The target is a nucleoside deaminase from Bacilli, or possibly one domain of it: MSKEAFMKRAIQLACEAVEHGNTPFGAVIVKDGEMVSEEANEATNGNDPTAHAELLAIRTAGKNLRSESLAGCELYASGEPCPMCLGAIYAAGIQDVYVAYSLEEAVDYDLASPYIYEQVAKPSDKRDVAFIPLKPSHVERHPYDVWKNRK

The starting design is a 72-residue minibinder: SKEKIRINMLANSMERFGRAIRSFPKARRAVIEAAQSGSEEEQKKAREKLARMAKFLKSQAERVKELQEMLQ

Predicted starting complex, target first:
Amino acid sequence: MSKEAFMKRAIQLACEAVEHGNTPFGAVIVKDGEMVSEEANEATNGNDPTAHAELLAIRTAGKNLRSESLAGCELYASGEPCPMCLGAIYAAGIQDVYVAYSLEEAVDYDLASPYIYEQVAKPSDKRDVAFIPLKPSHVERHPYDVWKNRK
Amino acid sequence: SKEKIRINMLANSMERFGRAIRSFPKARRAVIEAAQSGSEEEQKKAREKLARMAKFLKSQAERVKELQEMLQ
Repeated sequence: MSKEAFMKRAIQLACEAVEHGNTPFGAVIVKDGEMVSEEANEATNGNDPTAHAELLAIRTAGKNLRSESLAGCELYASGEPCPMCLGAIYAAGIQDVYVAYSLEEAVDYDLASPYIYEQVAKPSDKRDVAFIPLKPSHVERHPYDVWKNRK
Repeated sequence: SKEKIRINMLANSMERFGRAIRSFPKARRAVIEAAQSGSEEEQKKAREKLARMAKFLKSQAERVKELQEMLQ
């Protein structure tokens, strides 16, 4: 299949997501010209705020390839990935991301908000969500020691 | 291999179909609730939601068939 055909499949998934009661986003992941996952947004109908098409496609591709790395894969996203999905793209090692519809287009249709983009761009001490330190005075096992000493 | 990846794609499509079936009772509940206390317009919207869900289920079943045929 061509790159255009993979993107058309992602767009078809986006349209089907609306029929399922979700927002119109679809994603396809390809390795060596072979589709290894295809997913659509399921956040609304699944009661799962993380169930974006890209995130689901990454999770499914990892399972299908039996790998925590998707290095060498291509992602076809019908809409520009949000900061959450961009973080997942980096974590997976995906460097080739194709996008059909921009963030600006999604904002014009009330499908995206600049809030999360603005927040993630701020220094951590300026965000609405604060990271509050809470380290117990004593723990029986430090998890990073457990990791270091695993055998 | 190419065949193992395609088998996994078929399995994923079957799981997606299952998730779609799980969504159907919500649409049915909306129709029942609209019939009990909804306006004519609310009842119409609930029936349209159920029809869209049925269309979606059909599209997912068709994808399962397509992926099965690619294995043959």

The target's site is rich in glutamate. Binder helix 1 runs along target strand residues Glu34 to Glu39, also reaching the target's Glu42, Asn64 and Leu65. Binder helix 2 faces the target's helical residues Arg9, Glu16, Glu19 and His20.

All structures and effects on binding described here come from computation, not experiment. Each design is made from, and compared with, the incumbent, meaning the best binder so far.

## Design 1

Problem: What happens if the binder changes arginine 16 to tryptophan, lysine 26 to glutamate, phenylalanine 56 to tyrosine and arginine 63 to tyrosine?

Solution: It is predicted to bind far worse and cannot be placed reliably. Both arginines form salt bridges to target Glu38 in the incumbent, and binder Arg16 also pairs with target Glu39. Losing those positive charges is a plausible cause.

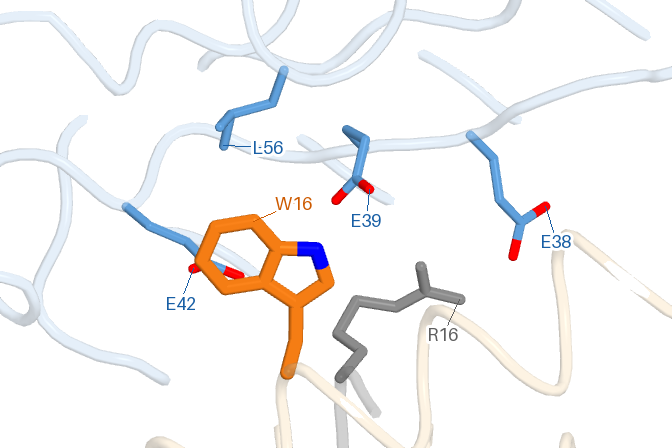
Arginine 16 (gray) to tryptophan (orange), overlaid on the earlier pose, with target Glu38, Glu39, Glu42 and Leu56 in blue. Only one of the repeated predictions is pictured each time, with dashes for its possible hydrogen bonds; the text goes by what most predictions agree on, which may be fewer bonds.

## Design 2

Problem: How does the binder fare with asparagine 8 to isoleucine, arginine 52 to alanine and arginine 63 to isoleucine?

Solution: Predicted binding is far worse, with no dependable bound structure. In the incumbent, Asn8 hydrogen-bonds to the backbone of target Asn64, Arg63 pairs with target Glu38, and Arg52 only grazes target Glu19. Hydrocarbon side chains cannot reproduce the polar links.

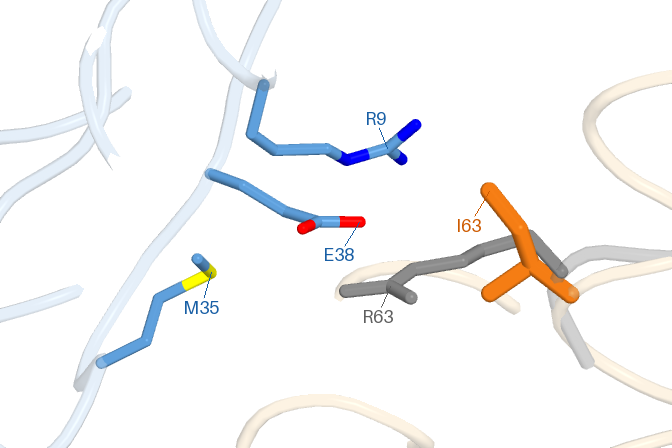
Arginine 63 to isoleucine, overlaid on the earlier pose, with target Arg9, Met35 and Glu38.

## Design 3

Problem: What follows from lysine 2 to arginine, asparagine 12 to glycine, phenylalanine 56 to tyrosine and serine 59 to phenylalanine?

Solution: This design is also predicted to bind far worse, and its placement is uncertain. Glycine removes the side chain that hydrogen-bonds to target Asn64 and may loosen binder helix 1. Binder Phe59 may also crowd target Glu16.

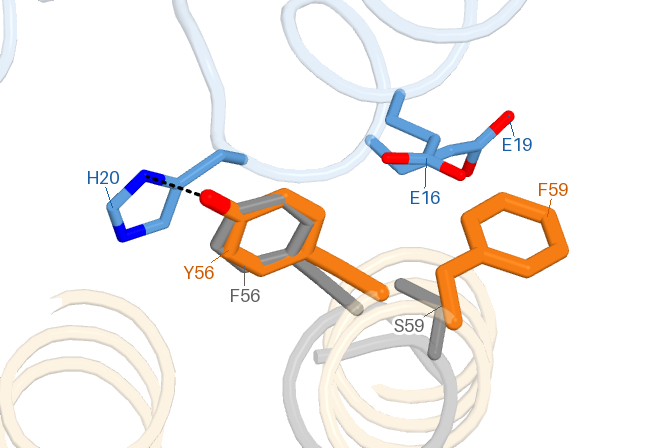
Phenylalanine 56 to tyrosine and serine 59 to phenylalanine, with target Glu16, Glu19 and His20.

## Design 4

Problem: What is the effect of arginine 6 to lysine, asparagine 8 to serine and asparagine 12 to threonine?

Solution: The design is predicted to bind worse. Binder Ser8 and Thr12 still touch target Asn64, but without the asparagines' hydrogen bonds. The salt bridge to target Glu34 passes from binder position 6 to Lys2, and binder Arg16 loses its hydrogen bond to the backbone of target Glu38. The thinner polar network probably accounts for the decline.

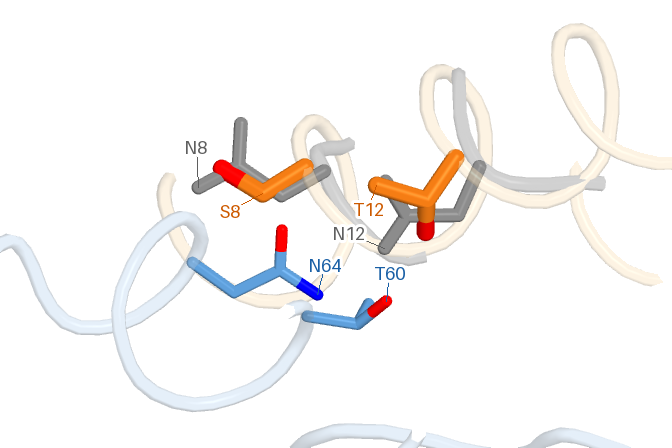
Asparagine 12 to threonine and asparagine 8 to serine, with target Thr60 and Asn64.

## Design 5

Problem: What do arginine 52 to histidine and arginine 63 to histidine do?

Solution: They leave predicted binding far worse, with no clear bound arrangement. Histidine is shorter than arginine and mostly neutral, a poor substitute in binder Arg63's salt bridge to target Glu38. Binder Arg52 has little contact to lose, so position 63 is the likelier cause.

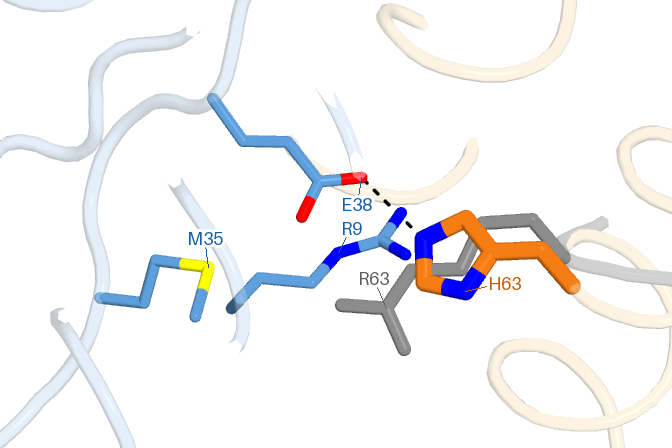
Arginine 63 to histidine, with target Arg9, Met35 and Glu38.

## Design 6

Problem: How about asparagine 8 to aspartate, alanine 20 to tyrosine and arginine 52 to leucine?

Solution: The binder is predicted to bind far worse and finds no convincing position. Its Ala20 just reaches target His20 in the incumbent, and a tyrosine may not fit there. Aspartate, unlike asparagine, has no side-chain hydrogen to donate to the backbone of target Asn64.

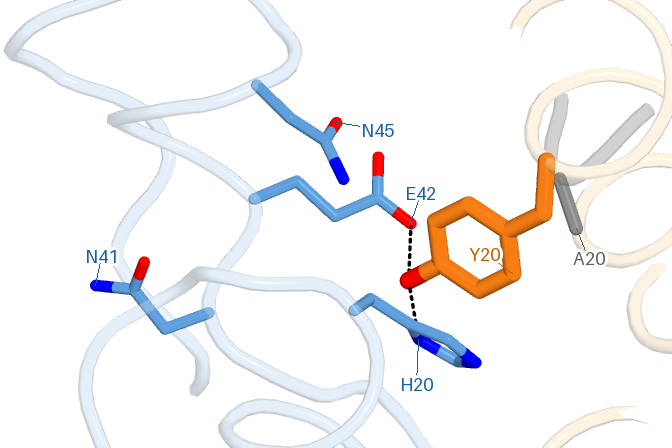
Alanine 20 to tyrosine, with target His20, Asn41, Glu42 and Asn45.

## Design 7

Problem: What comes of glycine 18 to glutamate and arginine 28 to glutamine?

Solution: This design is predicted to bind better and becomes the incumbent. Neither position makes a lasting target contact before or after, so contacts do not explain the gain. Replacing a flexible glycine may steady binder helix 1.

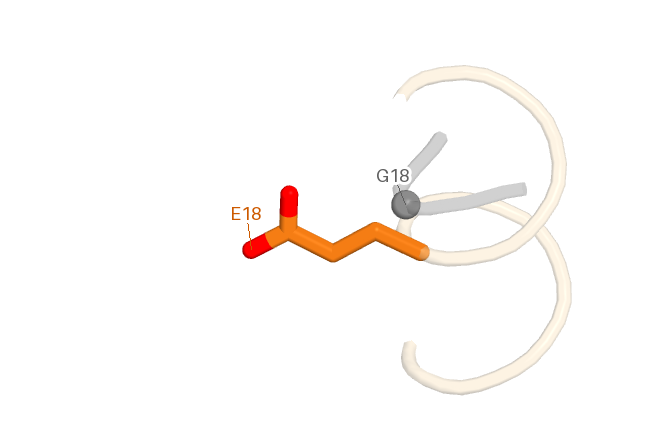
Glycine 18 to glutamate, with no target residue near enough to draw.

## Design 8

Problem: Do serine 23 to glutamate and serine 59 to tyrosine change anything?

Solution: Predicted binding is about the same, so the incumbent stays. Where binder Ser23 now only brushes target His20, Glu23 hydrogen-bonds to it and to target Asn45. Binder Tyr59 rests against target Glu16, as the serine does. The cost of stripping water from a glutamate may offset the new bonds.

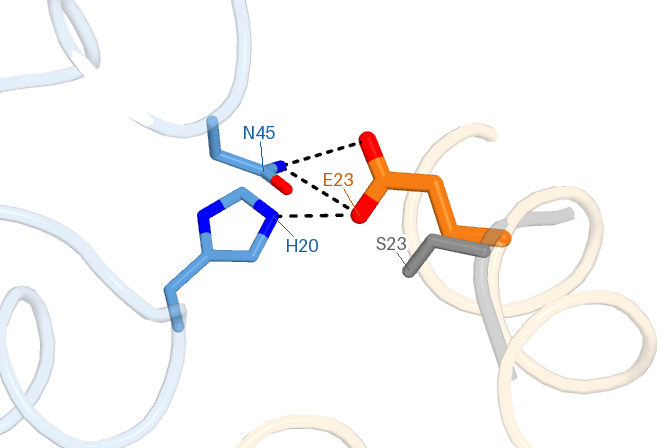
Serine 23 to glutamate, with target His20 and Asn45.

## Design 9

Problem: What results from asparagine 8 to isoleucine, asparagine 12 to threonine and phenylalanine 56 to histidine?

Solution: Binding is predicted to be far worse, and no trustworthy complex emerges. The binder gives up the asparagines that hydrogen-bond to target Asn64. A smaller, more polar histidine may also cover target Glu16, Glu19 and His20 less well than phenylalanine.

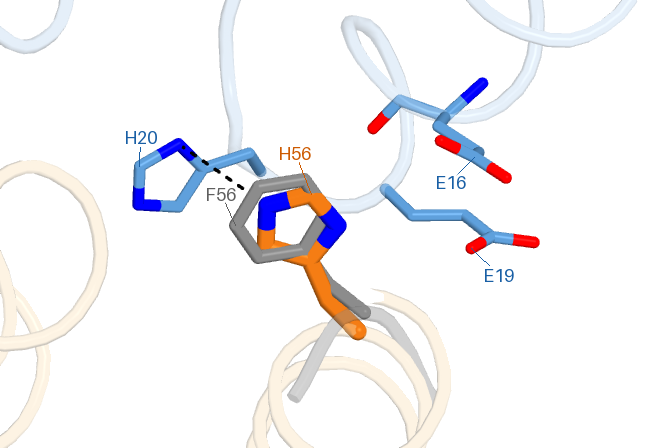
Phenylalanine 56 to histidine, with target Glu16, Glu19 and His20.

## Design 10

Problem: How does the binder respond to asparagine 8 to alanine, phenylalanine 56 to tyrosine and serine 59 to alanine?

Solution: It is predicted to bind better, and all three substitutions carry forward. Binder Tyr56 keeps the ring's contacts with target Glu16, Glu19 and His20 and adds a hydrogen bond to that histidine. Binder Ala8 still touches target Asn64, without the backbone hydrogen bond, and Ala59 stays against target Glu16. The new bond and alanine's preference for helices could both contribute.

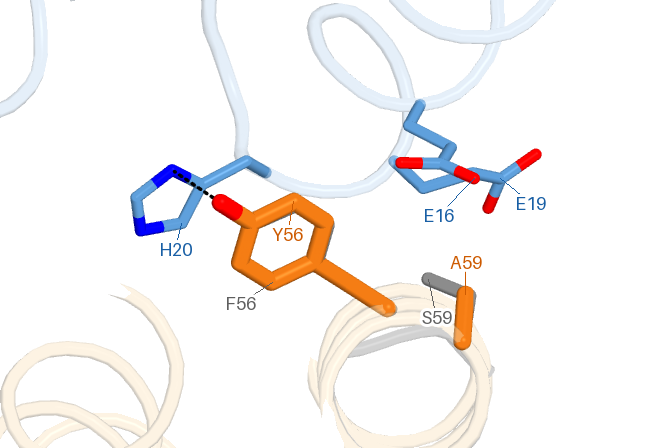
Phenylalanine 56 to tyrosine and serine 59 to alanine, with target Glu16, Glu19 and His20.

## Design 11

Problem: What happens with methionine 14 to glutamine, proline 25 to glycine, methionine 53 to tyrosine and glutamine 68 to lysine?

Solution: Better binding is predicted, making this the incumbent. Binder Met53 touches only target His20, whereas Tyr53 also lies against target Glu19 and hydrogen-bonds to the target's Asn45 and His20 backbone. Target His20 gains a hydrogen bond with binder Ser23 and loses the one with Tyr56. The other substitutions make no stable target contact, so the tyrosine is the likeliest contributor, though it is not tested alone.

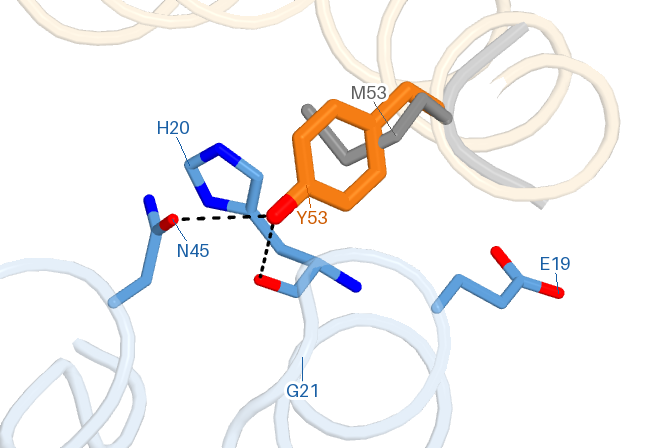
Methionine 53 to tyrosine, with target Glu19, His20, Gly21 and Asn45.

## Design 12

Problem: Where do lysine 2 to methionine, lysine 55 to leucine and arginine 63 to tyrosine lead?

Solution: The design is predicted to bind far worse. Binder Met2 leans on target Glu34 and Tyr63 hydrogen-bonds to target Glu38, but salt bridges disappear: binder Lys55's with target Glu19, and those of binder Arg63 and Arg16 with target Glu38. Neutral contacts seem unable to replace charge pairing here.

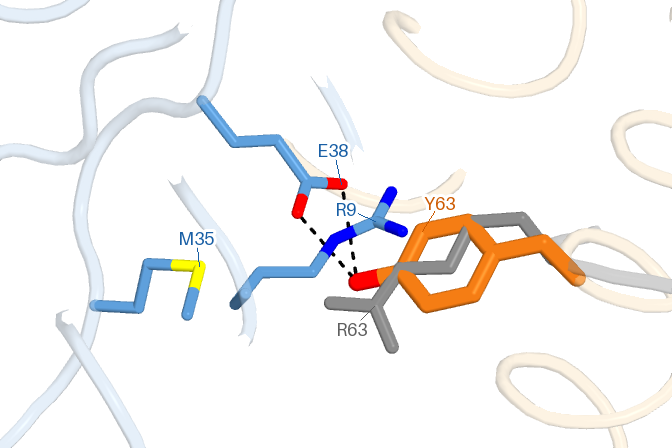
Arginine 63 to tyrosine, with target Arg9, Met35 and Glu38.

## Design 13

Problem: What about methionine 9 to glutamine, arginine 16 to tyrosine, lysine 55 to tyrosine and tyrosine 56 to serine?

Solution: Far worse binding is predicted, with the binder's position unresolved. Its Met9, which lies across target Met35 to Glu38, turns polar, and the ring at binder position 56 goes. So do charges that pair with target Glu19, Glu38 and Glu39. Any of these losses could matter.

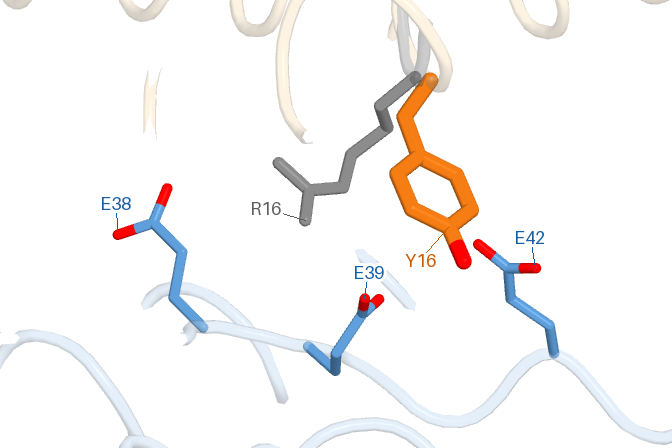
Arginine 16 to tyrosine, overlaid on the earlier pose, with target Glu38, Glu39 and Glu42.

## Design 14

Problem: What is the outcome of arginine 6 to methionine, asparagine 12 to leucine and alanine 59 to leucine?

Solution: This binder is predicted to bind far worse. Its Met6 loses hold of target Glu34, and its Leu12 touches target Thr60 in place of a hydrogen bond to target Asn64. Binder Leu59 stays on target Glu16, while Ile5 parts from target Leu65. Added hydrophobic bulk apparently fails to repay the lost polar links.

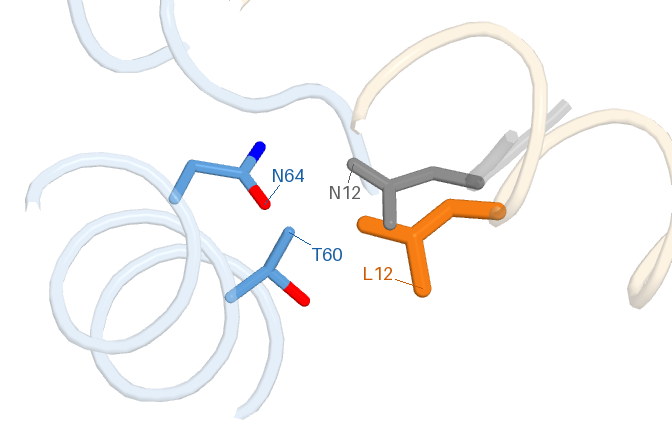
Asparagine 12 to leucine, with target Thr60 and Asn64.

## Design 15

Problem: How do alanine 8 to lysine and tyrosine 56 to histidine fare?

Solution: Together they make predicted binding far worse. Binder Lys8 regains a hydrogen bond to the backbone of target Asn64 but brings a positive charge near target Arg66. Binder His56 touches the same residues as the tyrosine. Repulsion and a smaller ring may both hurt, though the contacts hardly explain so large a drop.

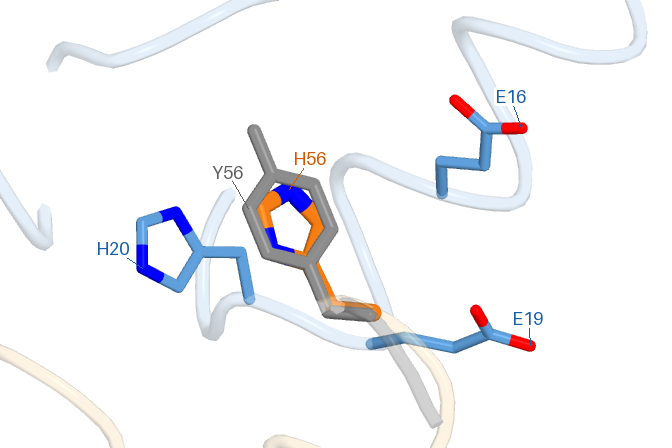
Tyrosine 56 to histidine, with target Glu16, Glu19 and His20.

## Design 16

Problem: What follows from arginine 6 to lysine and tyrosine 53 to threonine?

Solution: The design is predicted to bind far worse. Binder Thr53 only skims target Glu19, presumably too short to reach target His20 and Asn45 as tyrosine does. As in design 4, binder Lys6 keeps arginine's charge but not its salt bridge to target Glu34.

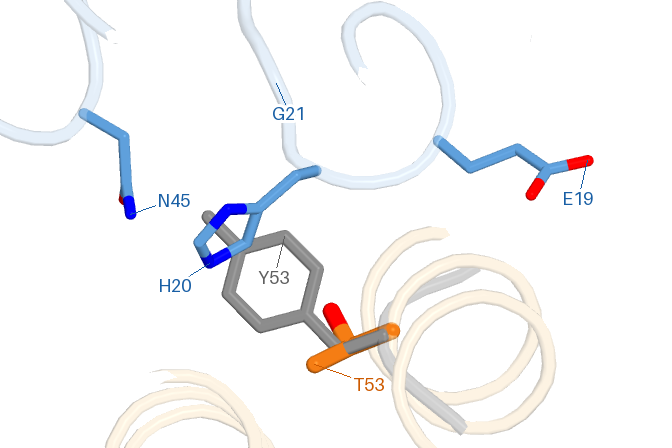
Tyrosine 53 to threonine, with target Glu19, His20, Gly21 and Asn45.

## Design 17

Problem: What do lysine 2 to threonine, serine 23 to isoleucine and tyrosine 56 to arginine bring?

Solution: Predicted binding is far worse. Binder Thr2 touches target Glu34, but Ile23 loses serine's hydrogen bond to target His20. Binder Arg56 bonds to that histidine yet leaves target Glu16 and Glu19, and binder Arg19 loses its salt bridge to target Glu42. Despite the nearby acids, position 56 seems better served by a ring than a charge.

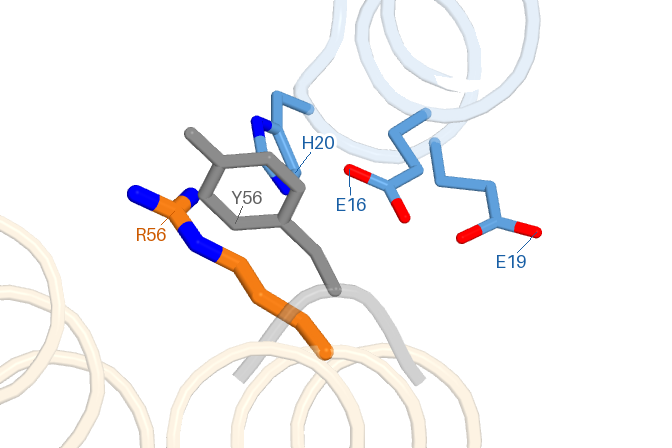
Tyrosine 56 to arginine, with target Glu16, Glu19 and His20.

## Design 18

Problem: What comes of alanine 8 to glutamate, tyrosine 56 to phenylalanine and arginine 63 to glycine?

Solution: The binder is predicted to bind far worse and lacks a reliable placement. Phenylalanine serves at position 56 in earlier incumbents, so suspicion falls on the other substitutions. Glycine removes a salt bridge to target Glu38 and may weaken binder helix 2, while glutamate adds negative charge facing an acidic site.

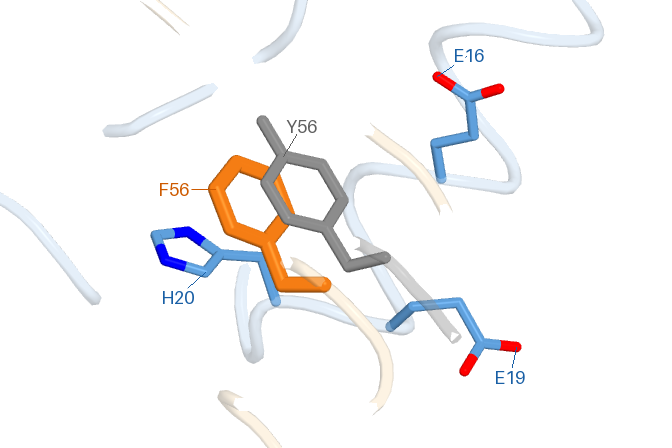
Tyrosine 56 to phenylalanine, with target Glu16, Glu19 and His20.

## What the target favors

The best overall is design 11: SKEKIRIAMLANSQERFERAIRSFGKAQRAVIEAAQSGSEEEQKKAREKLARYAKYLKAQAERVKELKEMLQ

It combines the substitutions of designs 7, 10 and 11 and is predicted to bind far better than the start, with a confidently modelled interface.

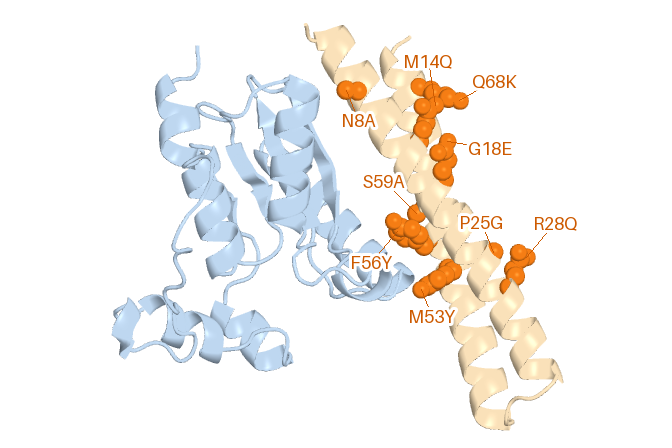
The final complex, target pale blue and binder pale orange, with side chains that differ from the start as orange spheres.

The predictions favor long, positively charged side chains opposite the target's glutamates: binder Arg6 at target Glu34, Arg16 at Glu38 and Glu39, Arg19 at Glu42, Lys55 at Glu19, and Arg63 at Glu38. Every design replacing binder Arg16 or Arg63 is predicted to bind far worse, even though both sit near the like charge of target Arg9.

Around target Glu19 and His20, they favor aromatic rings that can also hydrogen-bond, namely binder Tyr53 and Tyr56, with a polar residue at position 23. Binder Ile5 and Met9 supply hydrophobic contact around target Val36, while binder Asn12 and Gln60 hydrogen-bond to target Asn64 and Glu16 respectively. Alanine suffices at binder positions 8 and 59.

Because substitutions always come in groups, each preference is an inference. With that caution, the predictions favor keeping the binder's salt bridges and Asn12, and avoiding a charge or isoleucine at position 8, a short side chain at 53, and histidine, serine or arginine at 56.